A nanobody against the sulfur carrier protein ThiS

The starting design was a 126-residue nanobody modelled against the N-terminal part of the sulfur carrier protein ThiS. All structures and changes in binding described here were computed, and none was measured.

Target sequence: MIAIKVNQEDHHILENITLQEFVENLKIQTNGIAIAINNTVVKKTDWSSRLLQNNDDILIIKSTQGG

Starting design: EVQLQASGGGLVQAGGSLRLSCAASGRTSSIGVMAWFRQAPGKEREFVTAIIWSDGRTSYTDSVKGRFTISRDNAKNTVYLEMNSLKPEDTAVYYCATYPKSKNIYRLDEEVFDYWGQGTQVTVSS

This is the structural model for those sequences.
């Protein structure tokens, strides 16, 4: 079990999962989403190779367009 | 709804073994994660181990790694906790808990678990 932050909230999660697996299980639309870990944006092409680690600080940022 | 029945607790000497069972009934097709938590006298309830129902991946708290093994029997909707090399520090009420696969199935925080068994007492004498 590892401890992470997601949008400033503390969570305990299964270890040895990728950012891609984690995002898929949030059941949200990924279009227009950017994700930073520890203040560094992770490119979508890297989500499947980035293993989540203890104390990772994950920020999920939704892009919004004015109507 | 899911109902959980935990059993198998008892009194055992240090170094001994116990096997706990947790049988699920009701809407068992919705099960996402099954976990064991424990609460020692005067302490907060803590995570022990969990199994992800869809793929069988497991997680353990550090203090039980190498001594405890979670397993499942999908046909019986039952999880087992094999506890070996028991220590007095393992003395607690052990609870099984679950939440549905409609939630994020990688979360192991106590507050996401919707259904809880009544608990079974494990006492390890020195």

Numbering is sequential along each chain rather than by an antibody scheme. The nanobody's CDR3 lay along a target strand, where R107 and D109 hydrogen-bonded to target H11 and H12, respectively. Its L108 paired backbones with target H12 and rested against M1 and I13. Binder Y106 paired backbones with target L14 and lay among L14, I17 and the helix residues E21, F22 and N25. In CDR2, I52 and R57 covered target L14, R57 formed a salt bridge with E21, and S59 hydrogen-bonded to E15 and the M1 backbone. Framework F47 also touched target M1.

Trial 1. The predicted outcome for S102E, compared with the starting design, was a wash. In CDR3, S102 had made a backbone hydrogen bond to target K27. The glutamate only grazed that lysine and formed no salt bridge, and serine was retained.

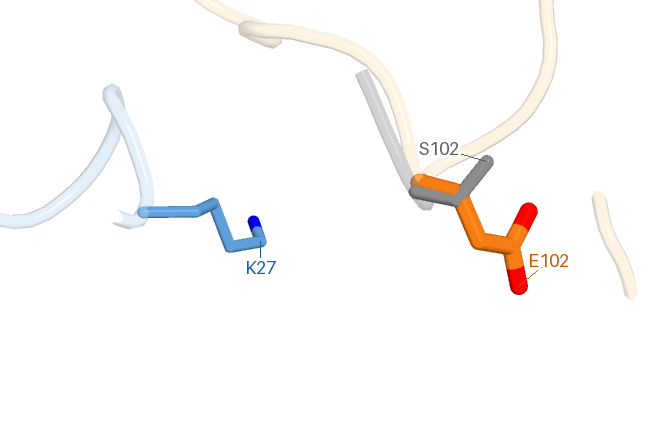
S102E beside target K27, with the old side chain in gray, the new one in orange and target residues in blue. Throughout, dashed lines are the polar contacts of just the one model drawn; the discussion ignores those that don't recur across predictions.

Trial 2. The R107I replacement enhanced predicted affinity and was carried forward. The arginine had hydrogen-bonded to target H11 and lain against it, whereas isoleucine only brushed H11, H12, I13 and F22. Binder D109 gained a hydrogen bond to H11, though it lost its packing against H12. The shorter side chain may have freed H11 for the aspartate.

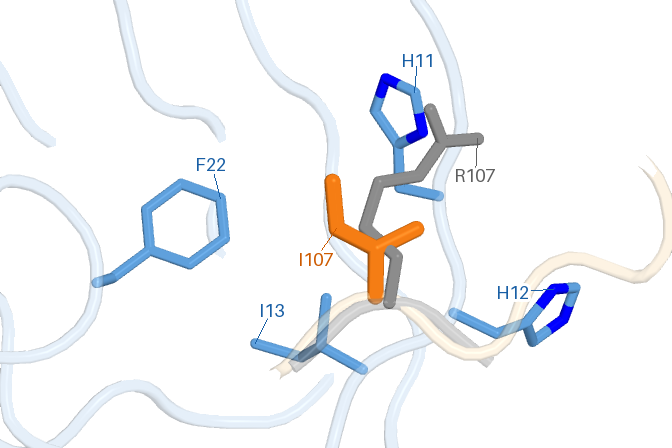
R107I with target H11, H12, I13 and F22.

Trial 3. With S59F, predicted affinity fell sharply. This CDR2 serine had hydrogen-bonded to target E15 and the M1 backbone, and the variant could not be placed reliably on the target. Phenylalanine has no hydroxyl and was probably too bulky for the site.

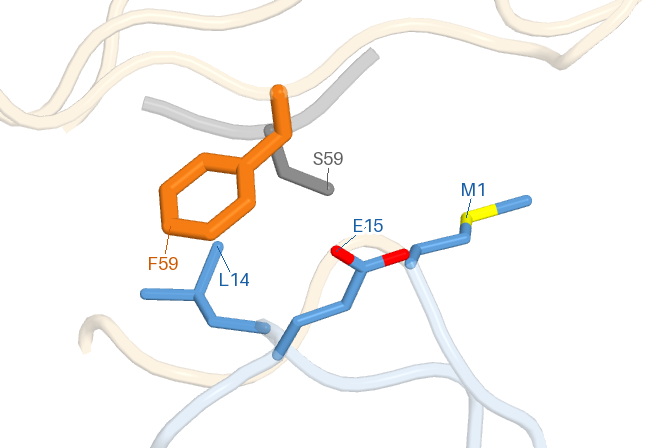
S59F with target M1, L14 and E15.

Trial 4. The S59Y/Y106E variant, set against the best design so far, was a much weaker binder in the prediction. No dependable complex emerged. Tyrosine again put a ring in place of the small serine, while glutamate brought a negative charge to the largely nonpolar patch beside target E21. Either could have been responsible.

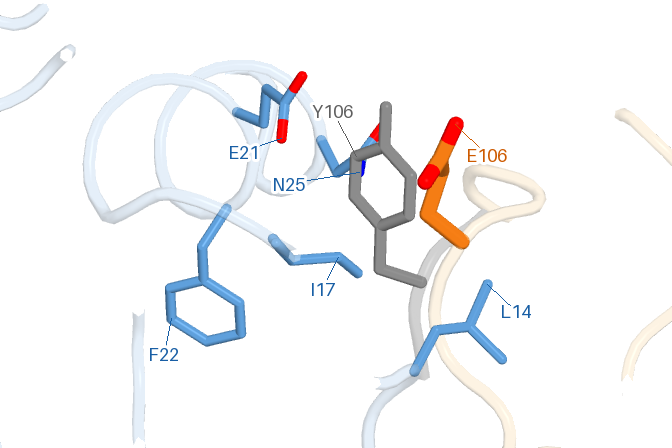
Y106E with target L14, I17, E21, F22 and N25.

Trial 5. Applied to this binder, D109E was predicted to be strongly detrimental. Glutamate kept the hydrogen bond to the target H12 backbone and lay against H11 and H12, but lost the bonds to both histidine side chains. Since the charge was unchanged, the extra methylene probably carried the carboxylate out of position.

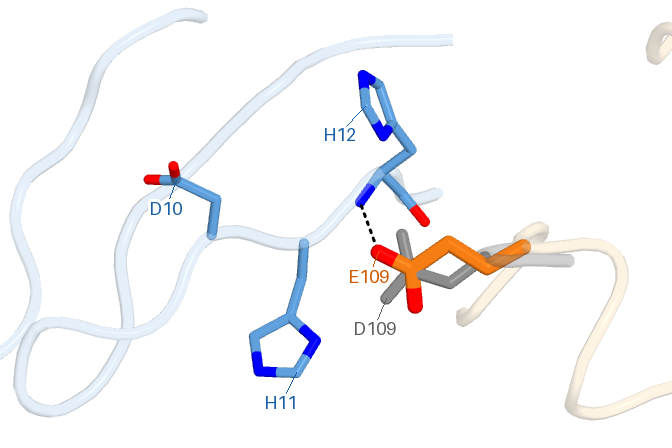
D109E with target D10, H11 and H12.

Trial 6. I52F/Y106K was evaluated, and the computed call was highly unfavorable. Both original residues had touched target L14, and the variant's position was uncertain. Lysine may have been a poor substitute for the ring at 106 despite the nearby target E21, or phenylalanine may have crowded CDR2.

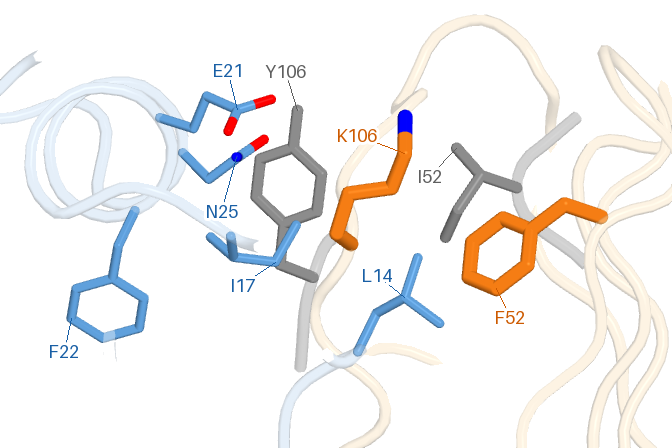
I52F and Y106K with target L14, I17, E21, F22 and N25.

Trial 7. For S102G/L108A, the predicted outcome was a large loss. Alanine preserved the backbone pairing with target H12 but no longer reached M1 or I13. Glycine made a backbone hydrogen bond to target K27, and contacts around L14 and E15 rearranged. Position 102 had already tolerated a change, so the lost leucine packing was the likelier cause.

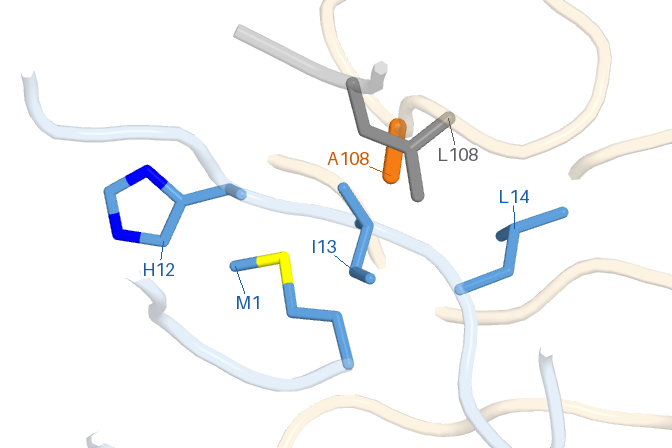
L108A with target M1, H12, I13 and L14.

Trial 8. The I105M/L108R replacements greatly reduced predicted affinity. Binder I105 had hydrogen-bonded to target N25 through its backbone, which methionine could in principle also do. Arginine, however, introduced a charge where leucine had met the nonpolar target M1 and I13. That was the more plausible problem, although no trustworthy complex was available to confirm it.

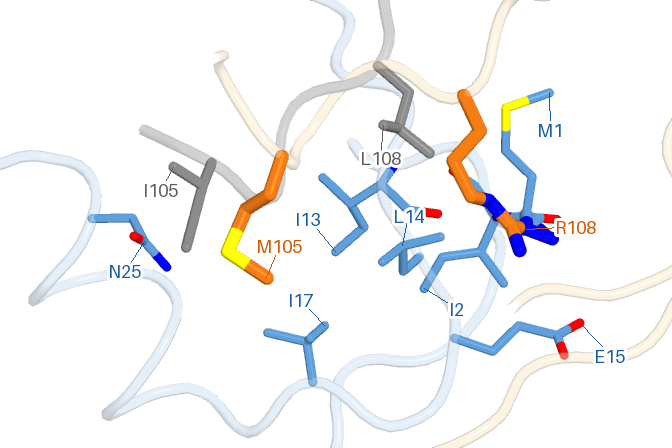
I105M and L108R with target M1, I13, L14 and N25 among the surrounding residues.

Trial 9. With Y99F/Y106F, predicted affinity rose, and both replacements were kept. Position 99 in CDR3 made no lasting target contact before or after. F106 preserved the tyrosine's backbone pairing and ring contacts, suggesting that the hydroxyl was dispensable. Binder K65 gained a salt bridge to target E15, and L108 reached L14. The gain could not be assigned to either replacement alone.

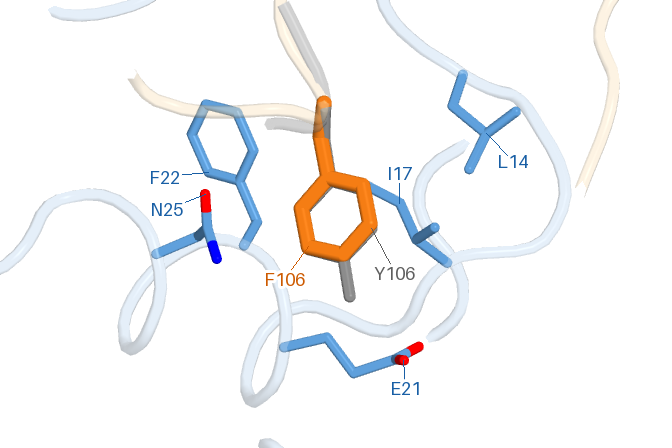
Y106F with target L14, I17, E21, F22 and N25.

Trial 10. The I107M/D109Q variant was predicted to bind far more weakly than the best design so far. Methionine settled against target H11 and F22, but glutamine kept only the bond to the H12 backbone. As with glutamate, a longer residue at 109 lost the bonds to the histidine side chains, which probably contributed.

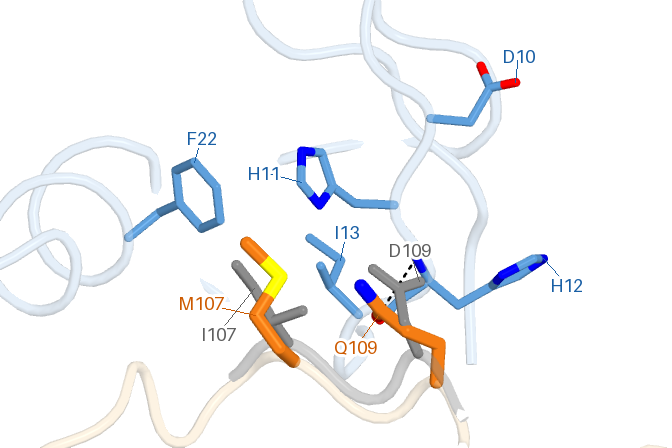
I107M and D109Q with target D10, H11, H12, I13 and F22.

Trial 11. S59H/N104W was predicted to be very detrimental to binding. In CDR3, N104 had rested against target N25 and hydrogen-bonded to its backbone. Both replacements put rings in place of small polar groups, and the variant found no convincing position on the target. The earlier S59F result suggested that the change at 59 might have been sufficient.

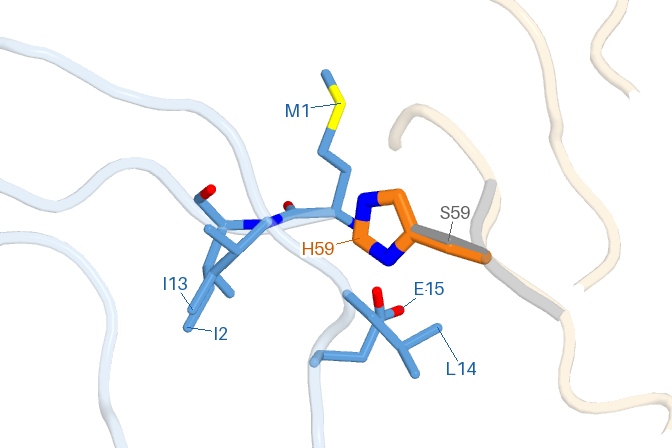
S59H near target M1, L14 and E15, with the variant laid onto the earlier design's pose.

Trial 12. For I52Y/N104D, the computed call was unfavorable. Tyrosine still touched target L14, and aspartate formed a salt bridge with K27 but stopped packing against N25. Meanwhile, binder R57 lost its salt bridge to target E21, and L108 lost contact with I13. The new charge pair apparently did not compensate for these shifts.

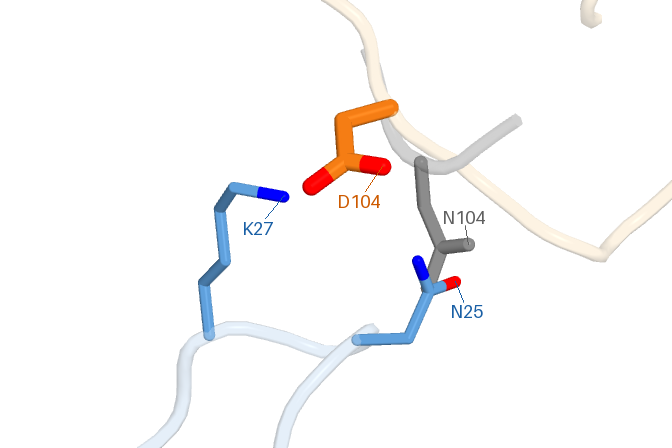
N104D with target N25 and K27, with the old binder laid onto the new pose.

Trial 13. The predicted result of L108G/D109E was a heavy loss, with no reliable complex. Glycine removed the side chain that had touched target M1, I13 and L14, while glutamate repeated a replacement that had been costly alone. Together they probably loosened the hold of CDR3 on the target strand.

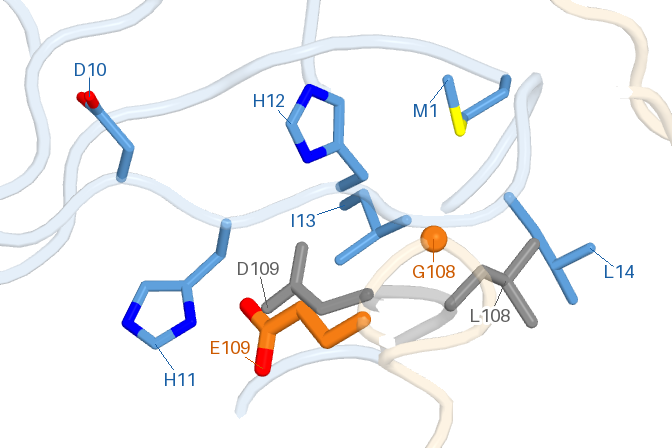
L108G and D109E with target M1, H11, H12, I13 and L14.

Trial 14. The S59M replacement sharply lowered predicted affinity. Methionine lay against target M1 and L14 but made neither of the serine's hydrogen bonds. The backbone pairing of binder Y60 with target M1 also disappeared, as did the salt bridge from K65 to E15. Even a flexible side chain seemed too large here.

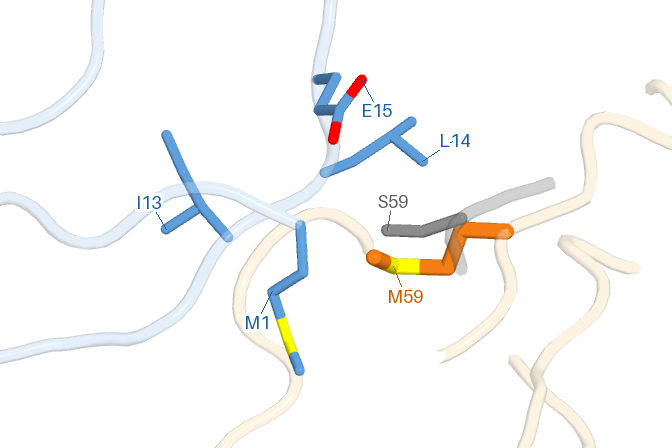
S59M with target M1, I13, L14 and E15.

Trial 15. With P100G/I107K, predicted affinity dropped steeply. Position 100 in CDR3 had no sustained target contact in either form. Lysine hydrogen-bonded to target H11, as the original arginine had, and binder D109 lost its own bond to that histidine. This reversal of trial 2 suggested competition for H11, although the glycine's effect was not separated.

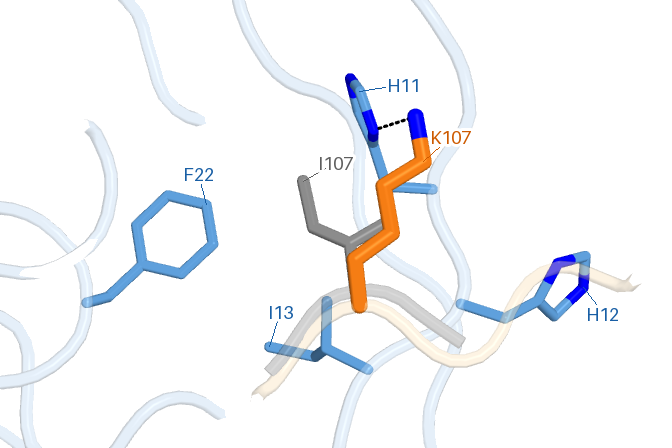
I107K with target H11, H12, I13 and F22.

Trial 16. The K101P variant was predicted to bind about as well as the best design so far and was not adopted. Both lysine and proline only skimmed target K27, so this CDR3 side chain appeared to contribute little.

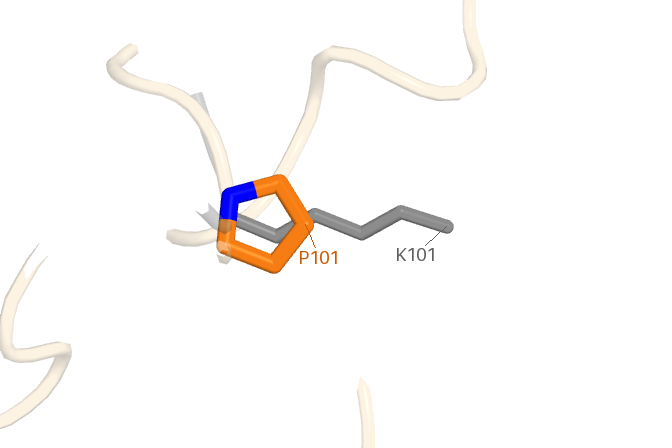
K101P, with no target residue close enough to be drawn.

Trial 17. V33T/P100G was predicted to be beneficial and was carried forward. Neither position 33, in CDR1, nor position 100 held a steady target contact. Binder N104 gained a hydrogen bond to the target F22 backbone, while the Y60 backbone pairing and the K65 salt bridge were lost. These contacts did not clearly explain the gain, which may have reflected a change in loop shape. The presence of glycine here pointed further to lysine as the liability in trial 15.

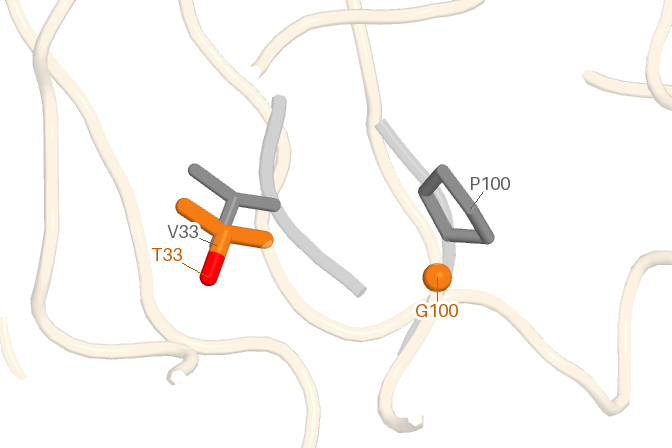
V33T and P100G, with no target residue close enough to be drawn.

Trial 18. L108S was evaluated, and the computed call was strongly unfavorable. The variant could not be positioned with confidence. A small polar serine presumably could not replace the leucine's packing against target M1, I13 and L14, in line with every earlier variant altered at 108.

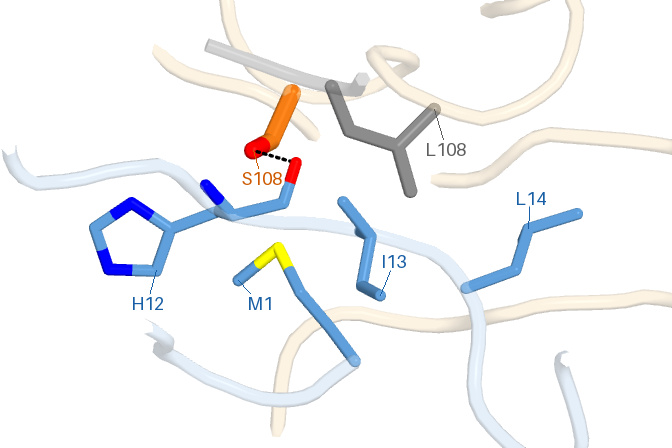
L108S with target M1, H12, I13 and L14.

Trial 19. The predicted outcome for N104Q was a loss. Glutamine preserved the hydrogen bond to the target F22 backbone and the packing against F22 and N25, and nearby binder residues even gained contacts. The contacts therefore did not account for the result, and asparagine was retained.

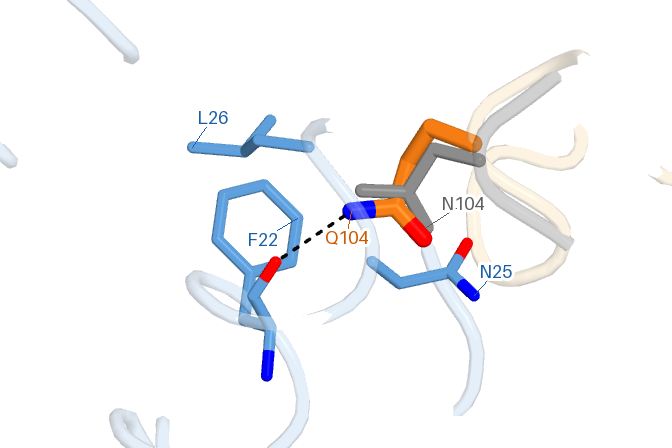
N104Q with target F22, N25 and L26.

The best design overall came from trial 17 and carried V33T/Y99F/P100G/Y106F/R107I. It was predicted to bind far better than the starting design, and its interface was modelled with confidence.

Final design: EVQLQASGGGLVQAGGSLRLSCAASGRTSSIGTMAWFRQAPGKEREFVTAIIWSDGRTSYTDSVKGRFTISRDNAKNTVYLEMNSLKPEDTAVYYCATFGKSKNIFILDEEVFDYWGQGTQVTVSS

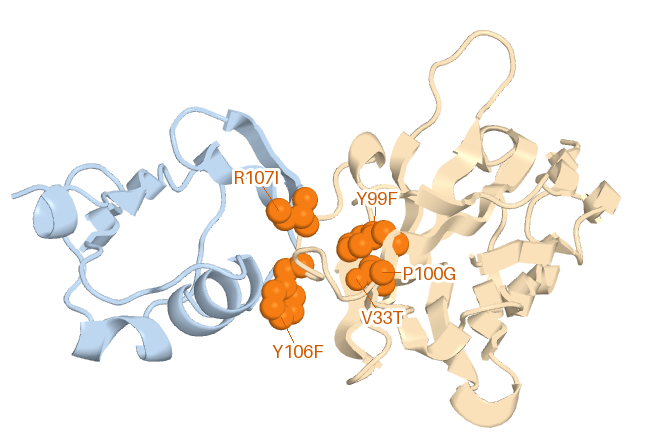
The final complex, with the target in pale blue, the binder in pale orange and the side chains that differ from the start as orange spheres.

The predictions favored an interface carried by binder positions 106 to 109 in CDR3 and position 59 in CDR2. They favored an aromatic ring at 106 against target L14, I17 and the helix, leucine at 108 against M1, I13 and L14, and a short aspartate at 109 bonded to H11 and H12. Isoleucine suited 107, apparently by leaving target H11 to that aspartate, and a small serine suited 59, beside target M1 and E15. Asparagine at 104 and isoleucine at 52 were not improved upon, while 101 and 102 tolerated the single changes tried. The replacements to avoid, on these predictions, were larger side chains at 59, longer ones at 109, long basic ones at 107, and small or charged ones at 108. Charges at 106 also appeared unsuitable, although they were tried only alongside other replacements.